A phenylalanine in a loop near the N terminus of glutathione S-transferase P lay in the middle of the site covered by this 72-residue helical minibinder. Around it, the target offered a tryptophan, a tyrosine, several valines and a polar patch of arginine and glutamine.

Target sequence: MPPYTIVYFPVRGRCEAMRLLLADQGQSWKEEVVTGDSWVKGSLKSTCLYGQLPKFEDGDLILYQSNAILRHLGRSLGLYGKDQKEAALVDMANDGVEDLRCKYVTLIYTKYEEGKDDYVKALPGHLKPFETLLSQNQGGKAFIVGDQISFADYNLLDLLLIHQVLAPGCLDNFPLLSAYVARLSARPKIKAFLSSPDHVNRPINGNGKQ

Starting binder: RKVLSEEKKKIAREAVKEAGTLEEFVNLHIAFMPDIIFDSKLSDEEREELDKFYKEMLEQFEKNLEERRRRR

Computed backbone of the complex, before any changes:
């Protein structure tokens, strides 16, 4: 049996980044899919520390909060920079990813129709810090931090991919981010995952908007 | 057919009254997705029915947030 279990709704949501991470790292994991009636009629919600999914199992360790899960995997699999300085920069980059993801989730679930045009107009300003981080690291030819992949790269990759769906061409004026997405997507295990039926058929969001 | 049963709509309406954060609302919203969204395309009628219900849920959530502000 795999040592990892993701307990989540059948959407990409806040779990596709950790799925990309696990796939690229050659790790096996189990999907325990929580659907409609099971969440609202069962007892699972009341057993979740914050009343929310995702829930993550690593043997006896039970975790909640998608970013805590990513950081746990970062520590466990050596995806947290080469030293304390890089680890701080990885945290800084990942917190930036989370900031934009919160804006994305707010758009999708609370104001998609009336807010999308303004969101897309503001999007270049939100993407620019990531282009800047890449430009400051080996001319953008490596990772978001350092010369080794970190959990922040998987979270950023998912974030960028879902934004390309929301706003096709949004990376056209960001050559380093464009190359970064292409480069990470071409990694053999990421390429296999992104083309897999599980990924392809999993909706990005839970309301049919993307 | 109906994309959401009246039973599901009733349960959703009660659950959303207790949603106090965006993440709680999102979890509830995802939980009330019709099963067909994963493997099928919605008809125009089904899309309209779903959009109408999601708007109702959002209005309740916004009301919860406004009520919380007034209590402070």
């Amino acid at each position: 049996m795999p040592p990892y279990t993701i307990v989540y709704f059948p959407v990409r949501g806040r779990c596709e980044a950790m799925r990309l991470l696990l796939a690229d790292q050659g790790q096996s994991w189990k999907e325990e899919v929580v659907t409609g009636d099971s969440w609202v009629k069962g007892s699972l919600k009341s057993t979740c520390l914050y009343g929310q999914l995702p829930k993550f199992e690593d043997g006896d360790l039970i975790l909640y909060q998608s970013n805590a899960i990513l950081r746990h995997l970062g520590r466990s699999l050596g995806l947290y920079g080469k030293d304390q300085k890089e680890a701080a920069l990885v945290d800084m980059a990942n917190d930036g990813v989370e900031d934009l993801r919160c804006k994305y989730v707010t758009l999708i679930y609370t104001k998609y129709e009336e807010g999308k045009d303004d969101y897309v107009k503001a999007l270049p300003g939100h993407l620019k810090p990531f282009e800047t981080l890449l430009s400051q690291n080996q001319g953008g030819k490596a990772f978001i931090v350092g010369d080794q992949i970190s959990f922040a790269d998987y979270n950023l990759l998912d974030l960028l991919l879902i934004h390309q769906v929301l706003a096709p061409g949004c990376l056209d004026n960001f050559p380093l981010l464009s190359a970064y997405v292409a480069r990470l997507s071409a990694r053999p295990k990421i390429k296999a995952f992104l083309s897999s039926p599980d990924h392809v058929n999993r909706p990005i969001n839970g309301n049919g908007k993307q | 057919r109906k994309v959401l049963s009246e039973e599901k709509k009733k349960i959703a309406r009660e659950a959303v009254k207790e949603a106090g954060t965006l993440e709680e609302f999102v979890n509830l919203h995802i939980a009330f997705m019709p099963d067909i969204i994963f493997d099928s395309k919605l008809s125009d009628e089904e899309r309209e029915e779903l959009d109408k219900f999601y708007k109702e849920m959002l209005e309740q959530f916004e009301k919860n947030l406004e009520e919380r502000r007034r209590r402070r």

All structures and binding effects described here came from computation, and none was measured.

The binder's second helix made most of the starting interface, lying across target Phe9 and reaching Arg14, Trp39, Gln52 and Tyr109. Each trial was compared with the reference, the best design up to that point, and its substitutions were carried forward only if it became the new reference.

Trial 1 made N27Q+K55D. Binder Asn27 rested against target Phe9 and Gln52 and hydrogen-bonded to the Leu53 backbone, while binder Lys55 had no lasting contact. With these substitutions, engagement with the target was predicted to be preserved. Gln27 kept those interactions and also leaned on Leu53, suggesting that a slightly longer amide could do the same job. The starting design remained the reference.

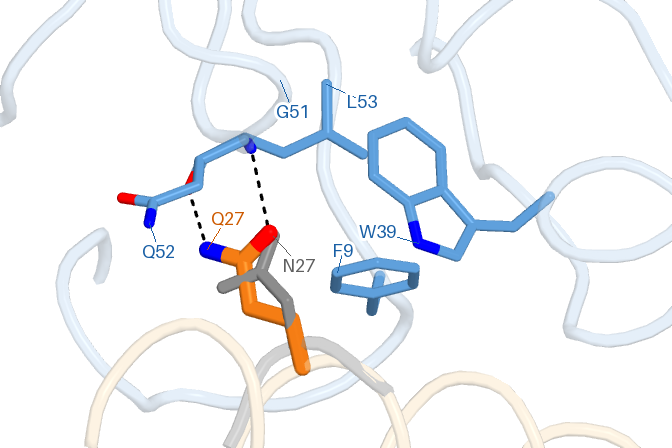
N27Q is shown with target Phe9, Trp39, Gln52 and Leu53, with the old side chain gray, the new one orange and target residues blue. In every panel, a dashed line is a polar contact in that particular model; the description keeps to bonds found in a majority of the models.

Trial 2, F25M+N27W, replaced the same asparagine along with binder Phe25, which grazed target Tyr109 and Thr110. The predicted change in binding was a large decrease. The binder could not be placed with confidence, so no new contacts could be read. A bulky indole may not have fitted where the amide met the target backbone, though a cost from Met25 could not be excluded.

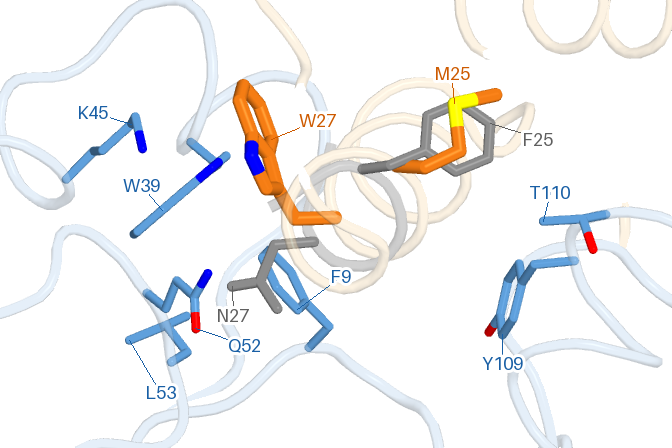
F25M+N27W is shown with target Phe9, Trp39, Gln52, Leu53, Tyr109 and Thr110.

Trial 3, S40K+E62L, changed a binder loop residue and one in the third helix, neither in steady contact with the target. Against the reference, the variant tied on predicted affinity. Lys40 and Leu62 also stayed off the target, which probably explained why the altered charge mattered so little.

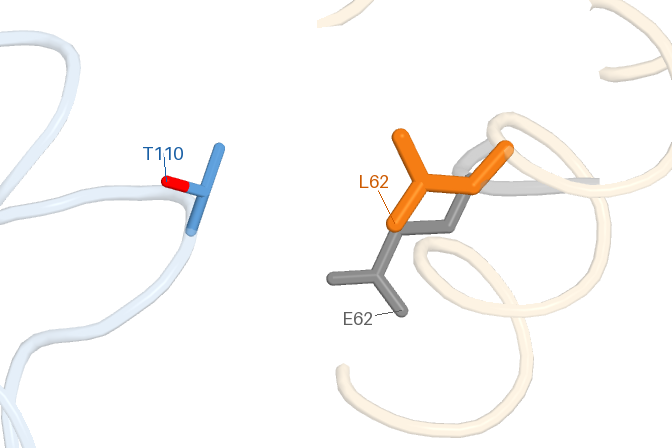
E62L is shown with target Thr110.

Trial 4 made F25Y+I37W. Binder Phe25 lay at the fringe of target Tyr109 and Thr110, and binder Ile37 sat against target Asn207. Engagement was expected to stay about the same. Tyr25 only brushed Tyr109, while Trp37 added a hydrogen bond to the Asn207 backbone and binder Tyr54 lost its contact with that residue. The gain and loss may have offset each other.

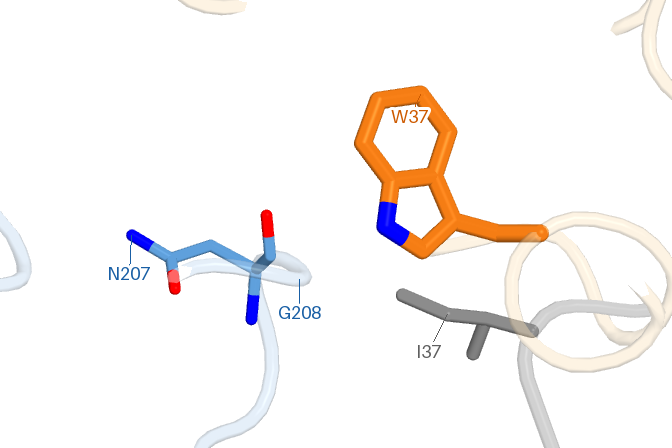
I37W is shown with target Asn207 and Gly208.

Trial 5, N27W+F32W, replaced binder Asn27, the partner of the target Leu53 backbone, and binder Phe32, which covered target Val40. The computed effect on binding was a decrease, and no reliable bound arrangement emerged. Trp27 was common to both variants that had behaved this way, making it the likelier cause, although it was never tested alone.

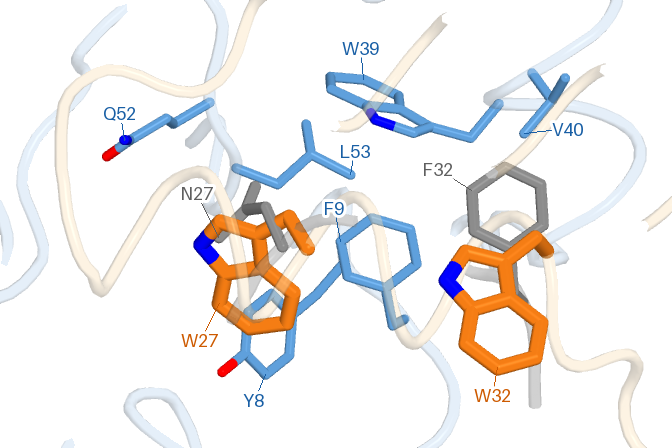
N27W+F32W is shown with target Phe9, Trp39, Val40, Gln52 and Leu53.

Trial 6 made E24D+I30S. Binder Glu24 lay against target Gln52, and binder Ile30 sat among target Phe9, Val11 and Tyr109. The variant won on predicted affinity by a wide margin and became the reference.

The shorter Asp24 hydrogen-bonded to Gln52, while Ser30 touched only Phe9. Elsewhere, binder Ile11, Ala15 and Phe25 gained contacts with target Lys41, Val40 and Tyr109, respectively, and binder His29 and Phe38 lost theirs with target Asn207 and Pro10. Giving up a hydrophobic side chain at an interface usually has a cost, but here the smaller residue may have let the helix settle differently while the aspartate secured its polar end. Neither substitution could be credited separately.

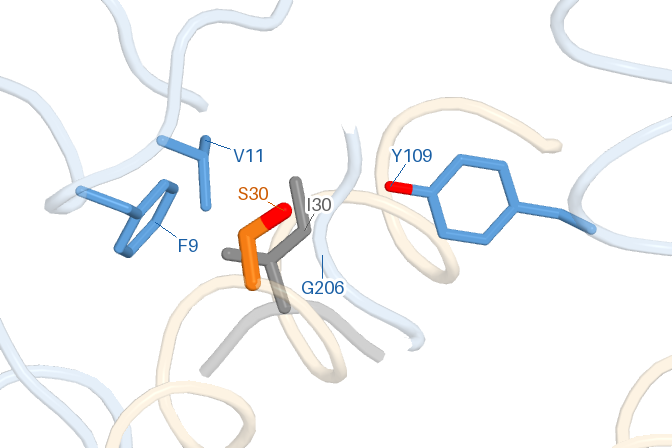
I30S is shown with target Phe9, Val11, Tyr109 and Gly206.

Trial 7 made T21V+L28I on this new reference, in which binder Thr21 hydrogen-bonded to target Gln52 from a loop and binder Leu28 skimmed target Val40. Engagement was predicted to be impaired. Val21 hardly reached Gln52, and Ile28 had no steady contact. Valine resembles threonine in shape but lacks the hydroxyl, so the missing hydrogen bond was a plausible cause. The β-branched isoleucine may also have suited the helix less well.

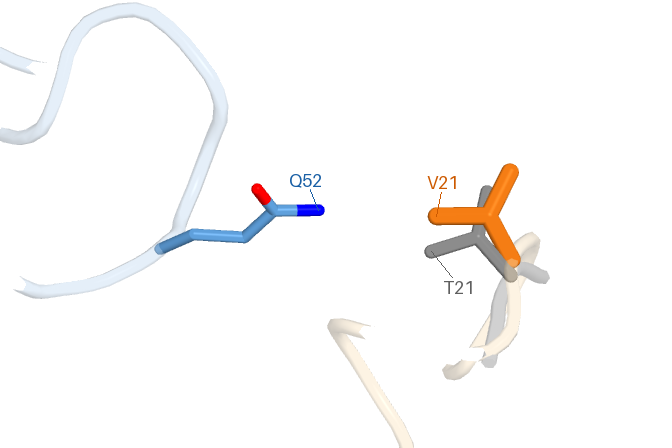
T21V is shown with target Gln52.

Trial 8, E7W+L28S, replaced binder Glu7, which formed a salt bridge with target Lys41, and binder Leu28 at the edge of target Val40. Modelled binding showed a large decrease. Neither new residue held on to the target. Binder Ile11 and Ala15 lost their contacts with Lys41 and Val40, and binder Thr21 lost its bond to target Gln52, although new contacts appeared at binder Pro34 and Tyr54. Such scattered changes suggested a shift in how the binder sat, perhaps because Leu28 had supported its helices, and the salt bridge itself need not have mattered.

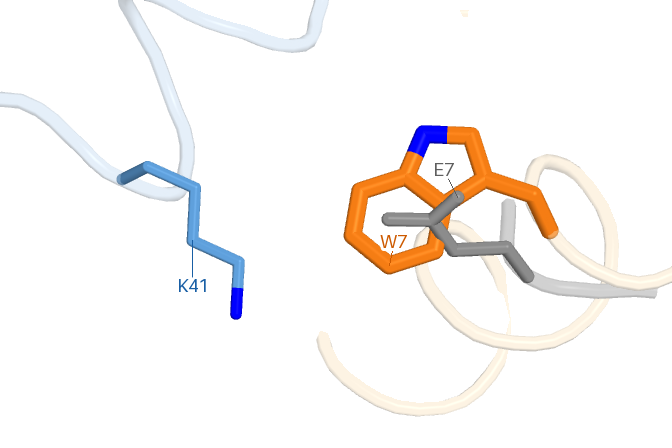
E7W is shown with target Lys41.

Trial 9 made N27V+F38Y. Binder Asn27 still bonded to the target Leu53 backbone, while binder Phe38 just reached target Asn201. Against the reference, the variant lost heavily on predicted affinity. Val27 lay against target Phe9, Trp39 and Gln52 but could not make the backbone bond, and binder Thr21 also lost its bond to Gln52. Tyr38 met target Pro203 and bonded to the backbones of Asn205 and Gly208. Those additions apparently could not make up for the polar interactions lost around Gln52 and Leu53.

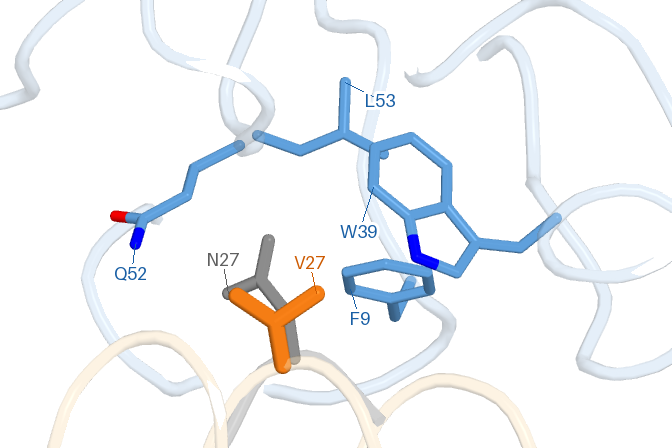
N27V is shown with target Phe9, Trp39, Gln52 and Leu53.

Trial 10, E23D+L58V, shortened two binder side chains. Glu23 formed a salt bridge with target Arg14 and touched Gln52, and Leu58 rested on target Thr110. Engagement was expected to be severely impaired. Asp23 kept the Gln52 contact but lost the bridge, while Val58 still met Thr110. The acid was probably now too short to reach the arginine, and a new salt bridge between binder Asp24 and target Lys45 did not appear to compensate.

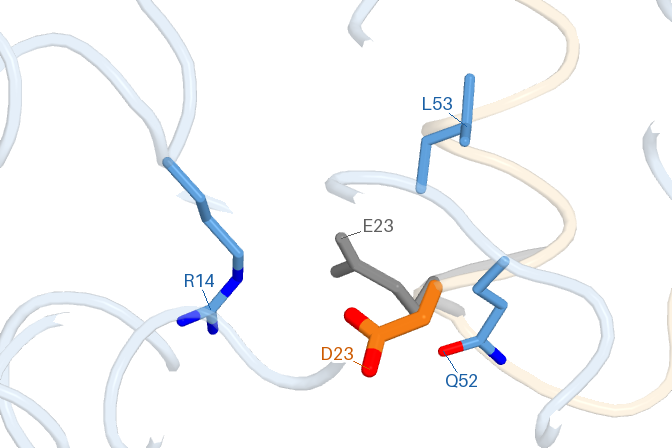
E23D is shown with target Arg14, Gln52 and Leu53.

Trial 11 made E7P+I37E. Binder Glu7 paired with target Lys41, and binder Ile37 lightly touched target Gly208. The predicted change in binding was essentially none. Neither new residue kept a steady contact, while binder Phe38 picked up target Asn207 and Gly208 and binder Met33 lost Asn207. The Lys41 salt bridge therefore looked dispensable, which pointed to Ser28 or the tryptophan itself as the problem in trial 8.

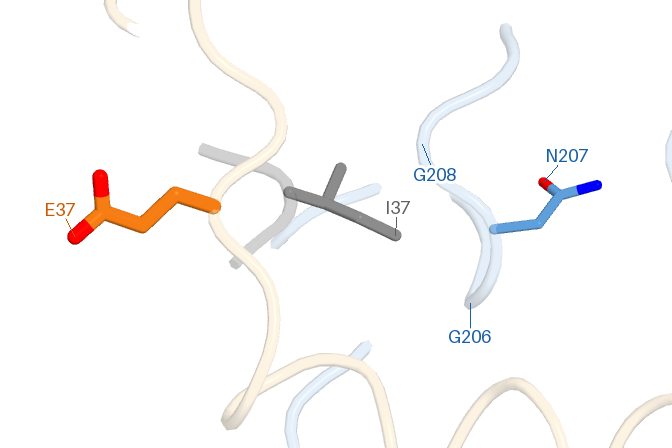
I37E is shown with target Gly206, Asn207 and Gly208.

Trial 12, V26R+L58I, changed binder Val26, which sat against target Tyr109, and binder Leu58, which sat against target Thr110. The variant fell far behind the reference on predicted affinity. Ile58 retained its contact. Arg26 hydrogen-bonded to target Tyr8 and stretched along Val105, Tyr109 and Arg14, bringing two positive charges close together. Repulsion from Arg14, perhaps with crowding, probably outweighed the added contacts.

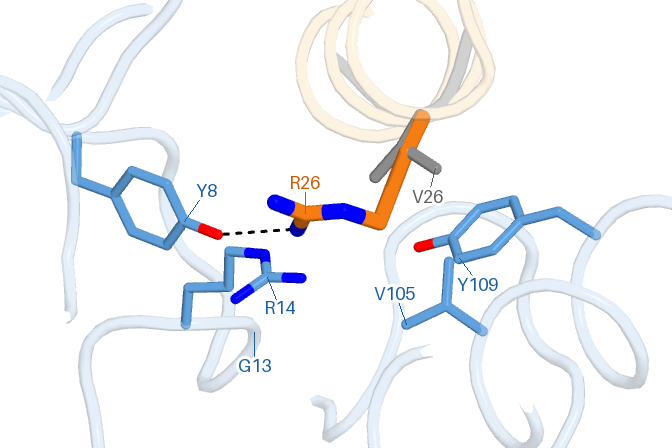
V26R is shown with target Tyr8, Arg14, Val105 and Tyr109.

Trial 13 made N27Q+F32I. Binder Asn27 held its place by target Phe9, Gln52 and Leu53, and binder Phe32 covered target Gly36 and Val40. Modelled engagement was preserved. Gln27 again kept the bond to the Leu53 backbone, while Ile32 only brushed Gly36 and Val40. Binder Asp24 gained a salt bridge with target Lys45 as several other contacts came and went. The result supported an amide at position 27 and suggested that the ring at 32 was not essential.

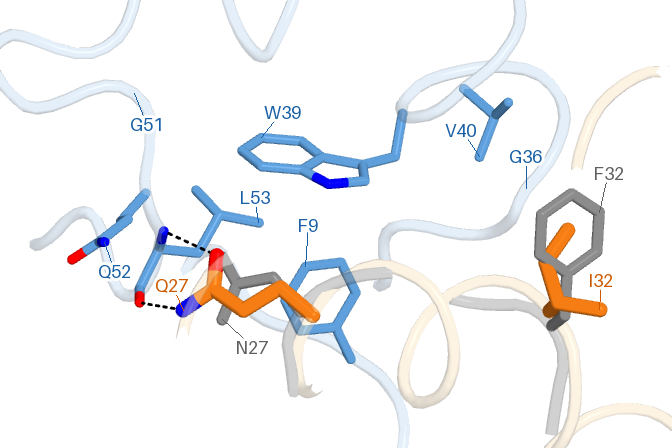
N27Q+F32I is shown with target Phe9, Gly36, Val40, Gln52 and Leu53.

Trial 14 made S30H+A31T. Binder Ser30 touched target Phe9, while binder Ala31 nestled against target Phe9 and Trp39 and shared a backbone-to-backbone hydrogen bond with Gly36. Computed binding decreased sharply. His30 reached target Phe9, Val11 and Gly206 and bonded to Tyr109. Thr31 met target Trp39 and Val40 but lost Phe9 and the Gly36 bond, and binder Phe32 came away from Gly36 and Val40. One or both larger side chains may have propped the helix off the surface.

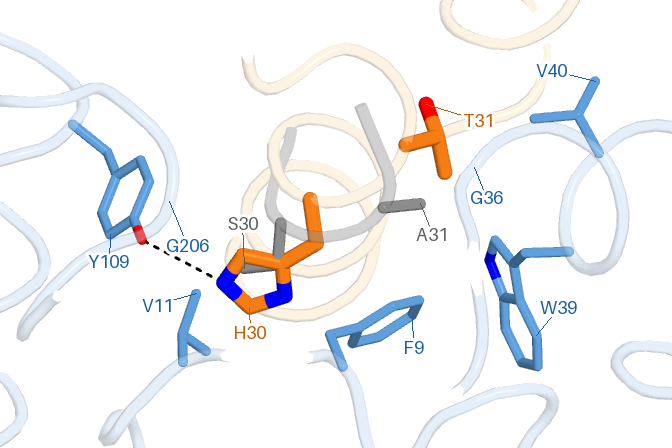
S30H+A31T is shown with target Phe9, Val11, Gly36, Trp39, Val40 and Tyr109.

Trial 15, L22V+E23D, altered binder Leu22, which lay on target Val105 and Thr106, and binder Glu23, the partner of target Arg14. The variant lost by a large margin on predicted affinity. Val22 scarcely reached Val105, and Asp23 again made no salt bridge. Two large losses sharing E23D strengthened the case for glutamate's length, though the reduced hydrophobic contact at position 22 could also have contributed.

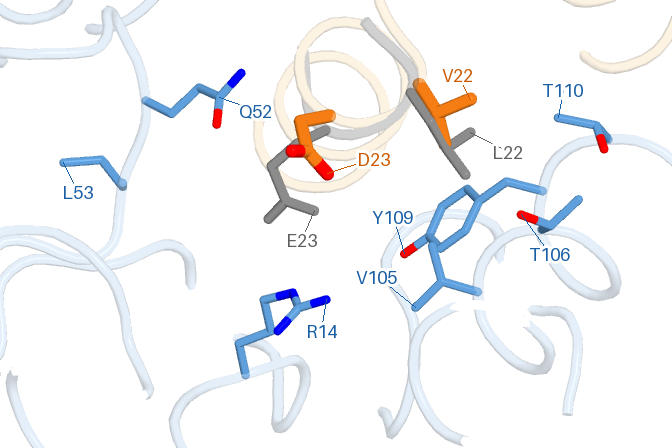
L22V+E23D is shown with target Arg14, Gln52, Val105 and Thr106.

Trial 16, N27Y+F32S, replaced the binder amide bonded to target Leu53 and the binder ring over target Gly36 and Val40. Engagement was predicted to be greatly impaired, and the binder's position on the target was uncertain. With no contacts to interpret, the main clue was the resemblance to the Trp27 variants, which suggested too little room for a large ring. Ser32 may have added to the loss.

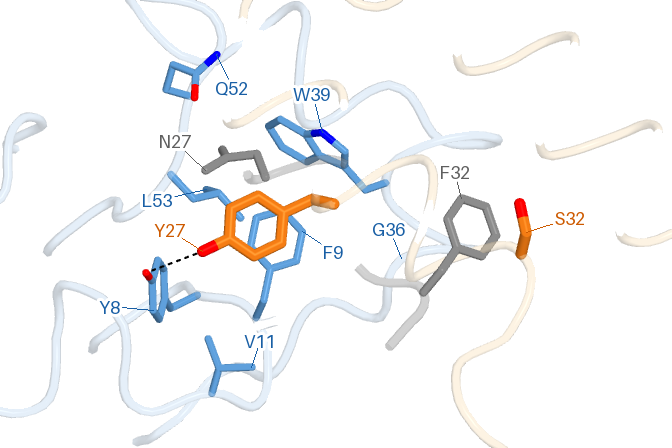
N27Y+F32S is shown with target Phe9, Gly36, Trp39, Gln52 and Leu53.

Trial 17 made K8M+H29I. Binder Lys8 grazed target Asp37, and binder His29 made only glancing contact with target Tyr109 and Gly206. The predicted change in binding was an increase, and the variant became the reference. Met8 remained marginal, whereas Ile29 settled against target Tyr109 and Asn207. Binder Asn27 gained contact with target Trp39, although binder Ala15, Phe32 and Met33 gave up some packing. A better hydrophobic fit against the tyrosine ring was the likeliest explanation, but the two substitutions were not separated.

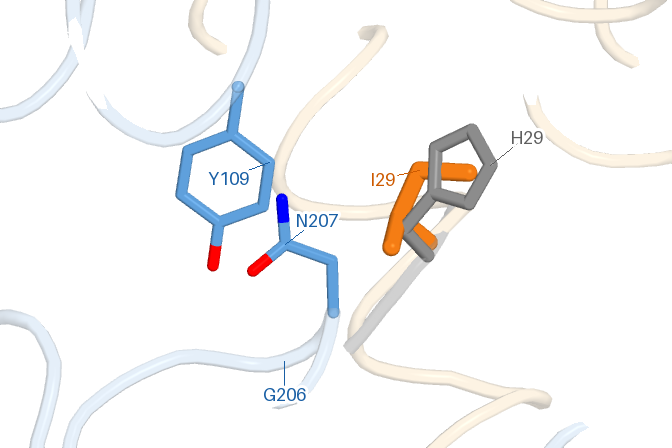
H29I is shown with target Tyr109, Gly206 and Asn207.

The best design overall came from trial 17 and carried K8M+E24D+H29I+I30S. It was predicted to bind far better than the start, with a confidently modelled interface.

Final binder: RKVLSEEMKKIAREAVKEAGTLEDFVNLISAFMPDIIFDSKLSDEEREELDKFYKEMLEQFEKNLEERRRRR

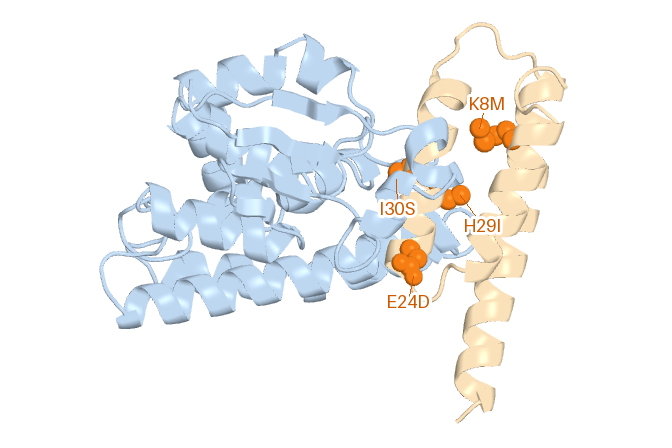
The final complex is shown with the target pale blue, the binder pale orange and the side chains that differ from the start as orange spheres.

The predictions favored a helix lying close over target Phe9 and Trp39, with small residues such as binder Ser30 and Ala31 facing the rings. At the polar end, they favored side chains of well-matched reach: binder Glu23 for target Arg14, binder Thr21 and Asp24 for target Gln52, and asparagine or glutamine at position 27 for the target Leu53 backbone. Hydrophobic binder residues Leu22, Phe25, Val26, Ile29 and Leu58 covered the target helix running from Val105 to Thr110. Binder positions 37, 40, 55 and 62 tolerated the changes tried.

Because substitutions came in pairs, preferences at single positions remained inferences. With that limit, the predictions favored keeping binder Leu28 and avoiding aromatic residues or valine at 27, a positive charge at 26 beside target Arg14, shorter side chains at 22 and 23, loss of the hydroxyl at 21, and added bulk at 30 and 31.